Interviewer: The target is TusB, a sulfurtransferase from Gammaproteobacteria. What is its binding site like?

Designer: It is a hydrophobic helical face bordered by acidic residues, beside a strand that offers hydrogen bonds. Every structure and binding effect here is computed rather than measured.

Interviewer: The target sequence is: MILHTVNKSPFSDSSFTDCLKFCRAGSSVLLIEDGVYAGKKATHYSELIENHRDITFYALAVDVNARGLKQDISTNITLISDSEFVELTVTHHSVQSWF

The starting minibinder, of 94 residues, is: MRRTIEEIARLARKVTTVDEFMDYVRELLDVATDEGLIDFSLLEEYKTREEFEADVEAMAEEAQRDPGSPYSLARIFGLAFVFVNNEKNRELLQ

Structure prediction before any mutation:
Amino acid sequence: MILHTVNKSPFSDSSFTDCLKFCRAGSSVLLIEDGVYAGKKATHYSELIENHRDITFYALAVDVNARGLKQDISTNITLISDSEFVELTVTHHSVQSWF
Amino acid sequence: MRRTIEEIARLARKVTTVDEFMDYVRELLDVATDEGLIDFSLLEEYKTREEFEADVEAMAEEAQRDPGSPYSLARIFGLAFVFVNNEKNRELLQ
């Protein structure tokens, strides 16, 4: 399986929505840096995440916390540590970056 | 016996010094090149492996110097692993 990484806010860039168009069932999407804004509760983008139940969504906890989103992130997103980020990359065949 | 890139990554996420970190980065690049996962001569972003190593080392040193940095050595290794194992770079080899 391919791991997709998105680092830009969907409020200012189309990378997140473009990524979703390429995802297949069982794809994983990791939100890093400003990309974590896609997971903000009660937004169009968190609704897209909730509707794509065949995709596994992750976000880096450090990036979520740095932006004050810890209490405001969709529960469908798995928060992971930097060490878990390394493990996630290891368990996927390859990575597609949406930069 | 040589480690796989996966074994290297799992060990590297635990390191706490830049010197040990860079030893794992160099091992990753050795193995990935030998396995044909990456060829620096085909890349646009870096002309040489040494250029890539220098950038990674600079990131690691800055992360250690700045206690407010959001970057850890584990995160930087993950970014290096993503670079080595990237679909974009694999397409260049095909």

We begin with binder R10, which forms a salt bridge with target E87, and F81, which rests on target T89 and V90. If we make R10K+F81Q, do we lose affinity?

Designer: Yes, predicted affinity falls sharply, and no reliable pose emerges. Polar glutamine may suit that hydrophobic patch poorly, but the replacements cannot be judged separately.

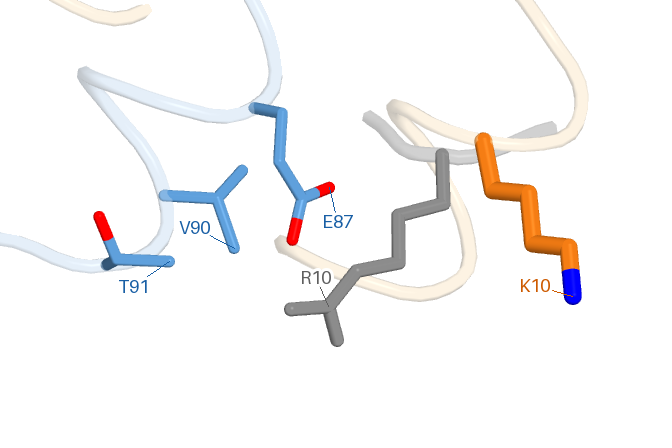
R10K overlaid on the earlier pose near target E87, V90 and T91, with the old side chain gray, the new one orange and target residues blue. Throughout, dashed lines are the polar contacts of just the one model drawn; a bond that most other predictions lack is treated as absent in the text.

Interviewer: Binder E87 touches target I2 and S94, hydrogen-bonds to S94 and pairs backbones with V95. Is binding worse or better with E87L?

Designer: Worse, by prediction. The pose is uncertain, but leucine's side chain cannot hydrogen-bond, which probably matters beside this strand.

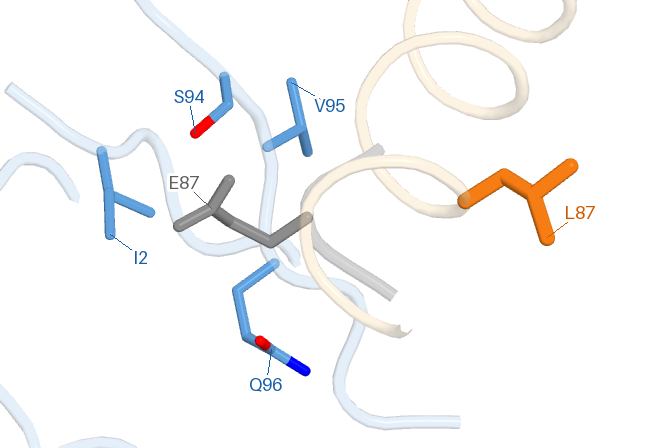
E87L overlaid on the earlier pose near target I2, S94 and V95.

Interviewer: Binder S72, in a loop, hydrogen-bonds to target D82. Does S72T outperform the current lead?

Designer: No, it is predicted to underperform badly, with no dependable pose. Threonine keeps the hydroxyl, so its extra methyl may crowd the site or distort the loop.

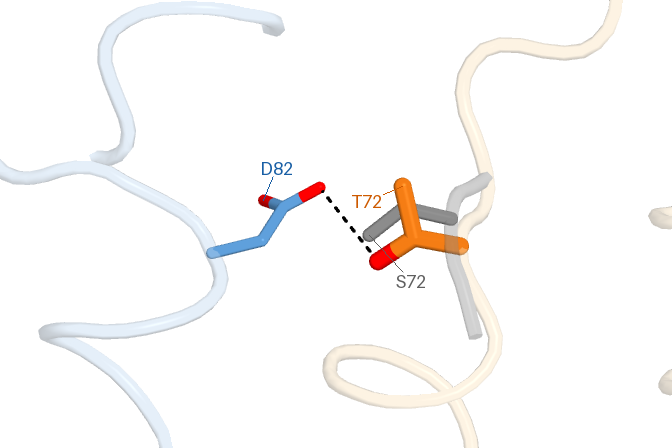
S72T beside target D82.

Interviewer: Back at binder E87, against target I2, S94 and V95, does E87M improve complementarity?

Designer: No, modelled binding worsens greatly, and the placement is unclear. Like leucine, methionine is nonpolar, suggesting that glutamate's polar end is useful here.

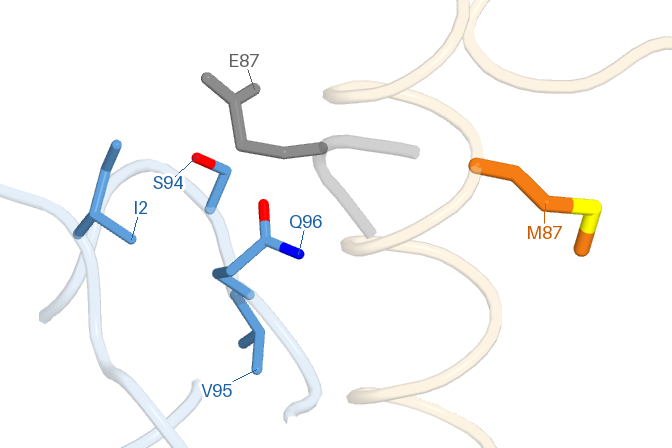
E87M overlaid on the earlier pose near target I2, S94 and V95.

Interviewer: Binder R75, on helix 4, forms salt bridges with target E33 and D63 and touches L60, D82 and F85. Is binding enhanced by R75F?

Designer: No, predicted binding is diminished, without a trustworthy pose. In this design, losing a positive charge among target acids may be the cost.

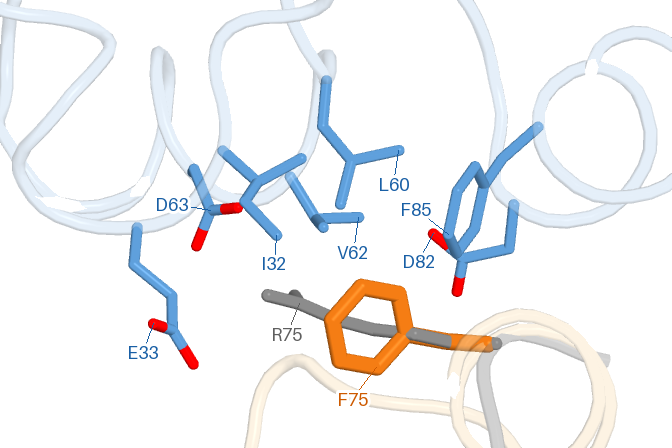
R75F among target E33, L60, D63, D82 and F85.

Interviewer: Binder R10 pairs with target E87, and binder S72 with target D82. Do we lose affinity with R10Q+S72M?

Designer: Yes, computed affinity drops steeply, leaving the new contacts unknown. Both a charge and a hydroxyl disappear, and either loss could be responsible.

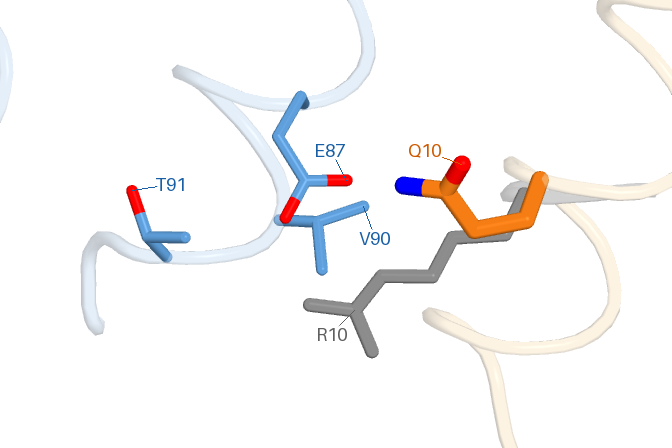
R10Q overlaid on the earlier pose near target E87, V90 and T91.

Interviewer: Binder N86, in the loop after helix 4, hydrogen-bonds to target S97. Is binding worse or better with N86V?

Designer: It is predicted to be worse. No clear pose results, though valine's side chain would presumably leave that serine without its partner.

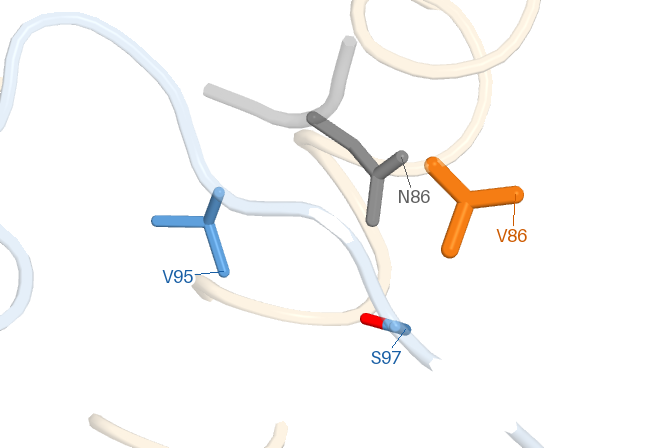
N86V near target V95 and S97.

Interviewer: This round changes binder R10, the partner of target E87, and binder N85, which hydrogen-bonds to the target backbone at H93 and V95. Does R10Y+N85S outperform the current lead?

Designer: No, it falls far behind in the predictions and cannot be placed reliably. Tyrosine lacks the charge and serine has less reach, but their effects are not separated.

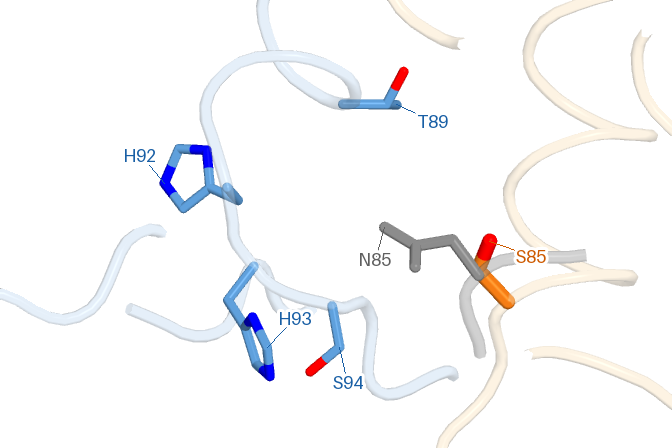
N85S overlaid on the earlier pose near target T89, H92, H93 and S94.

Interviewer: Where binder S72 bonds to target D82, does S72H improve complementarity?

Designer: No, expected binding worsens greatly, so the starting design remains the current lead. The pose is unresolved, but every larger residue tried here fares poorly, suggesting limited room.

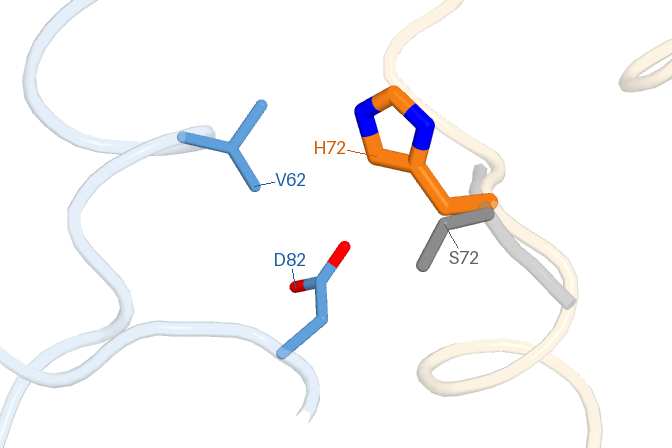
S72H near target V62 and D82.

Interviewer: Returning to binder N86 and its hydrogen bond with target S97, is binding enhanced by N86D?

Designer: Yes, predicted binding is greatly enhanced, and this becomes the current lead. Aspartate bonds to both the side chain and backbone of target S97, probably because a carboxylate is a strong hydrogen-bond acceptor. Elsewhere, binder R75 switches a salt bridge from target E33 to D82 and leaves L60, while binder N85 loses its bond to target H93.

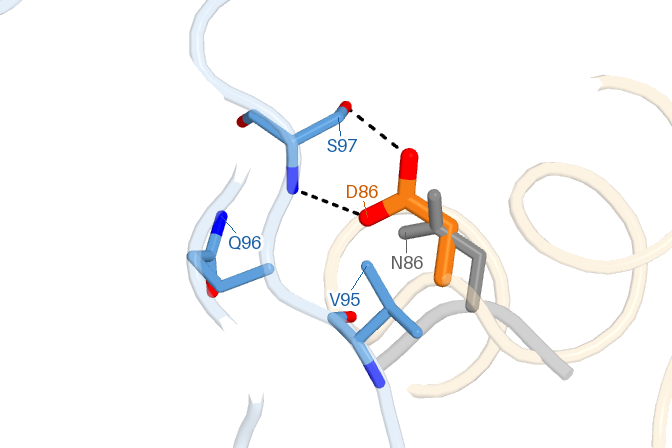
N86D beside target V95, Q96 and S97.

Interviewer: Binder F81, on helix 4, lies against target T89 and V90. If we make F81L, do we lose affinity?

Designer: No, we gain predicted affinity, and F81L is carried forward. Leucine keeps those contacts and adds target V86, so it may fit this helix better than a rigid ring. Binder R13 now touches target S83 and binder N85 settles against target V95, although binder E6 comes near the like-charged target E87.

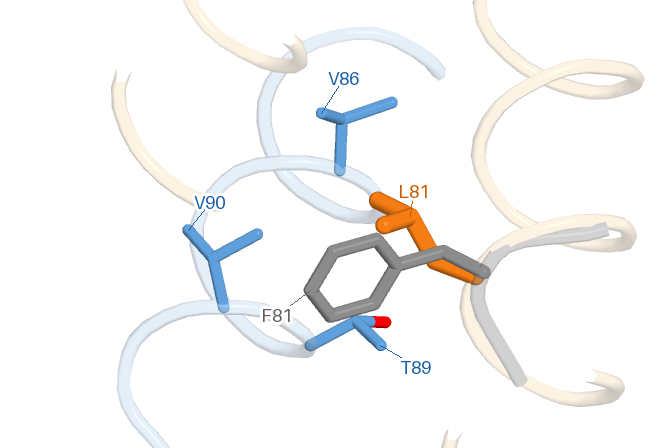
F81L against target V86, T89 and V90.

Interviewer: Binder A74, early in helix 4, touches target D82. Is binding worse or better with A74P?

Designer: Neither; it is about unchanged in the model, so alanine stays. Proline keeps the contact and is probably tolerated because it sits in the helix's first turn. Binder R75 moves a salt bridge back from target D82 to E33 and loses touch with F85.

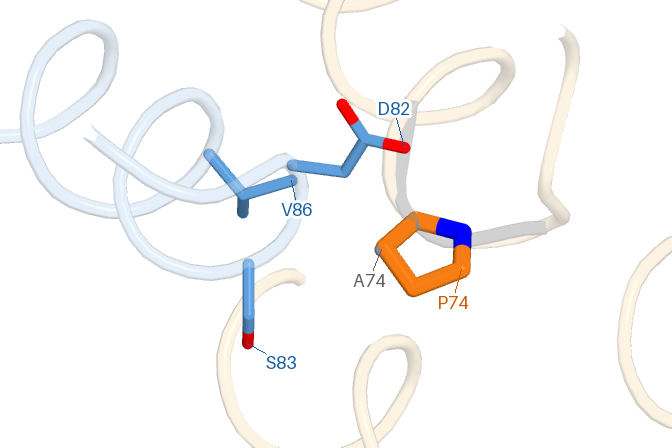
A74P near target D82, S83 and V86.

Interviewer: Binder K88, on helix 5, hydrogen-bonds to target S97 in the current lead. Does the K88R variant outperform it?

Designer: No, its computed binding is far weaker, and lysine stays. Arginine lies against target F99 instead, binder D86 loses its bond to the target S97 backbone, and binder R75 trades its salt bridge with target D82 for contact with L60. The bulkier group may disrupt the bonding around that serine despite keeping the charge.

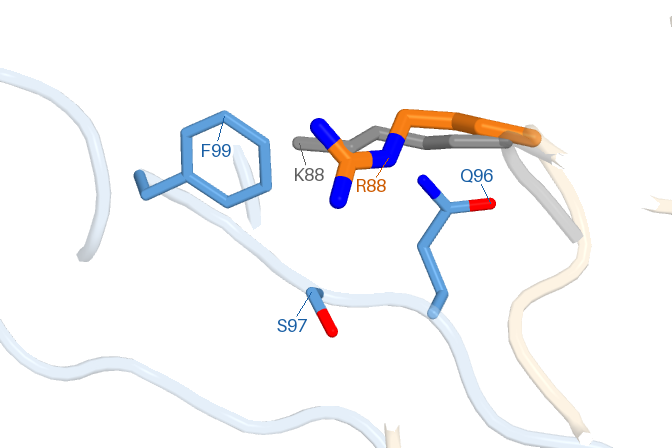
K88R near target Q96, S97 and F99.

Interviewer: Binder V82, on helix 4, nestles among target F85, V95 and F99. Does V82S improve complementarity?

Designer: No, predicted binding worsens, so we keep valine. Serine touches only target V95 and seems too small and polar for this hollow. Binder E6 and N85 also lose their packing against target V90 and V95 respectively, though binder R90 gains a bond to the target H93 backbone.

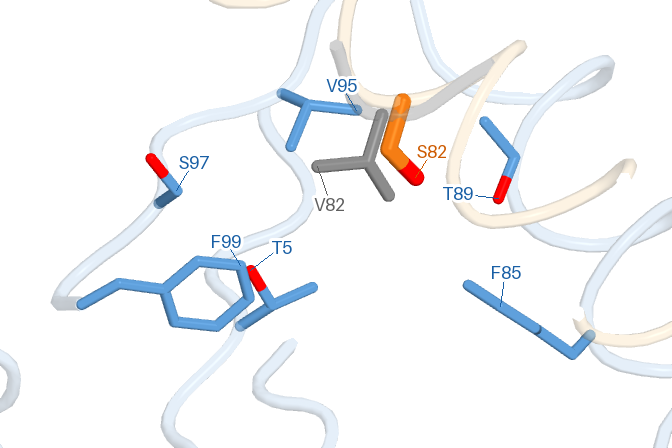
V82S among target F85, V95 and F99.

Interviewer: On helix 1, binder E6 touches target V90 and sits near target E87. Binder R13 forms a salt bridge with that glutamate and touches target S83 and V86. Is binding enhanced by E6M+R13V?

Designer: Yes, modelled binding is enhanced, and both join the current lead. Binder M6 rests on target V90, and binder V13 on target V86. Relieving charge repulsion while keeping hydrophobic contact may outweigh the lost salt bridge, but neither replacement can be credited alone.

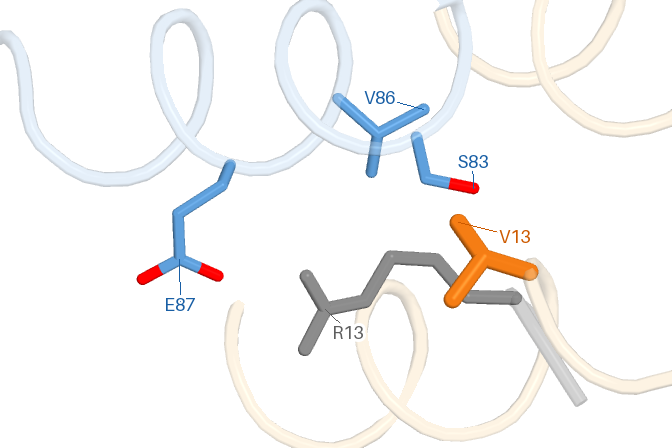
R13V near target S83, V86 and E87.

Interviewer: Binder R75 now forms salt bridges with target D63 and D82 and leans on D82 and F85. If we make R75F in this setting, do we lose affinity?

Designer: No, predicted affinity is roughly kept, though arginine stays. Phenylalanine contacts target L60, D82 and F85, while binder Y71 leaves target E33 to touch V62 and hydrogen-bond to D63. These contacts may offset the lost charge. Since R75F hurts the starting design, its cost apparently depends on the surrounding interface.

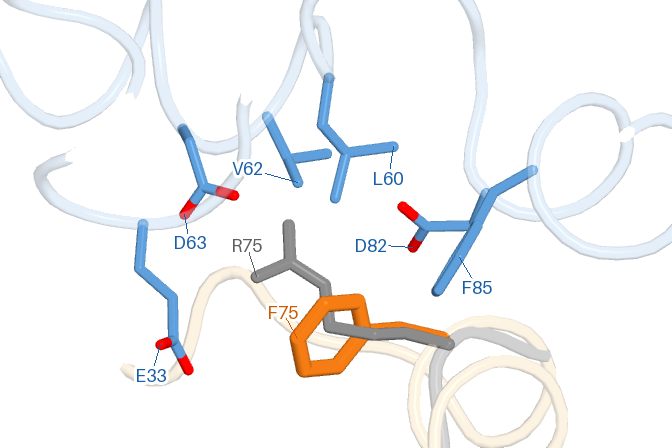
R75F among target L60, V62, D63, D82 and F85.

Interviewer: Which design comes out best overall?

Designer: The one carrying E6M+R13V+F81L+N86D, predicted to bind far better than the start, with a confidently modelled interface. Its sequence is: MRRTIMEIARLAVKVTTVDEFMDYVRELLDVATDEGLIDFSLLEEYKTREEFEADVEAMAEEAQRDPGSPYSLARIFGLALVFVNDEKNRELLQ

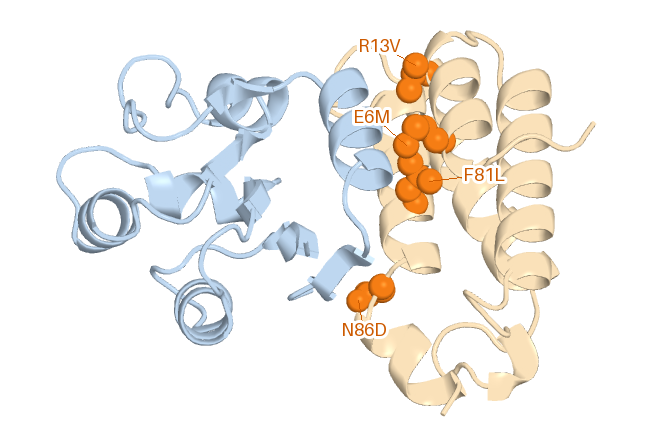
The final complex, with the target pale blue, the binder pale orange and side chains that differ from the start as orange spheres.

Interviewer: What does this target want from a binder?

Designer: The predictions favor a hydrophobic center on helix 4, with binder L81 against target V86, T89 and V90, and binder V82 among target F85, V95 and F99. On helix 1, they favor M6 and V13 as a pair. Binder R10 keeps its salt bridge to target E87, though its importance is never tested alone.

At the edges they favor precise polar contacts: binder D86 and K88 bonding to target S97, binder E87 beside target S94, and a small serine at binder position 72 for target D82. Binder position 74 tolerates proline, while 75 accepts phenylalanine in the final design but not the first.

They disfavor larger residues at binder position 72, serine at 82, nonpolar side chains at 86 or 87, and arginine at 88. Near these hydrogen bonds, even a conservative replacement can shift predicted binding a long way.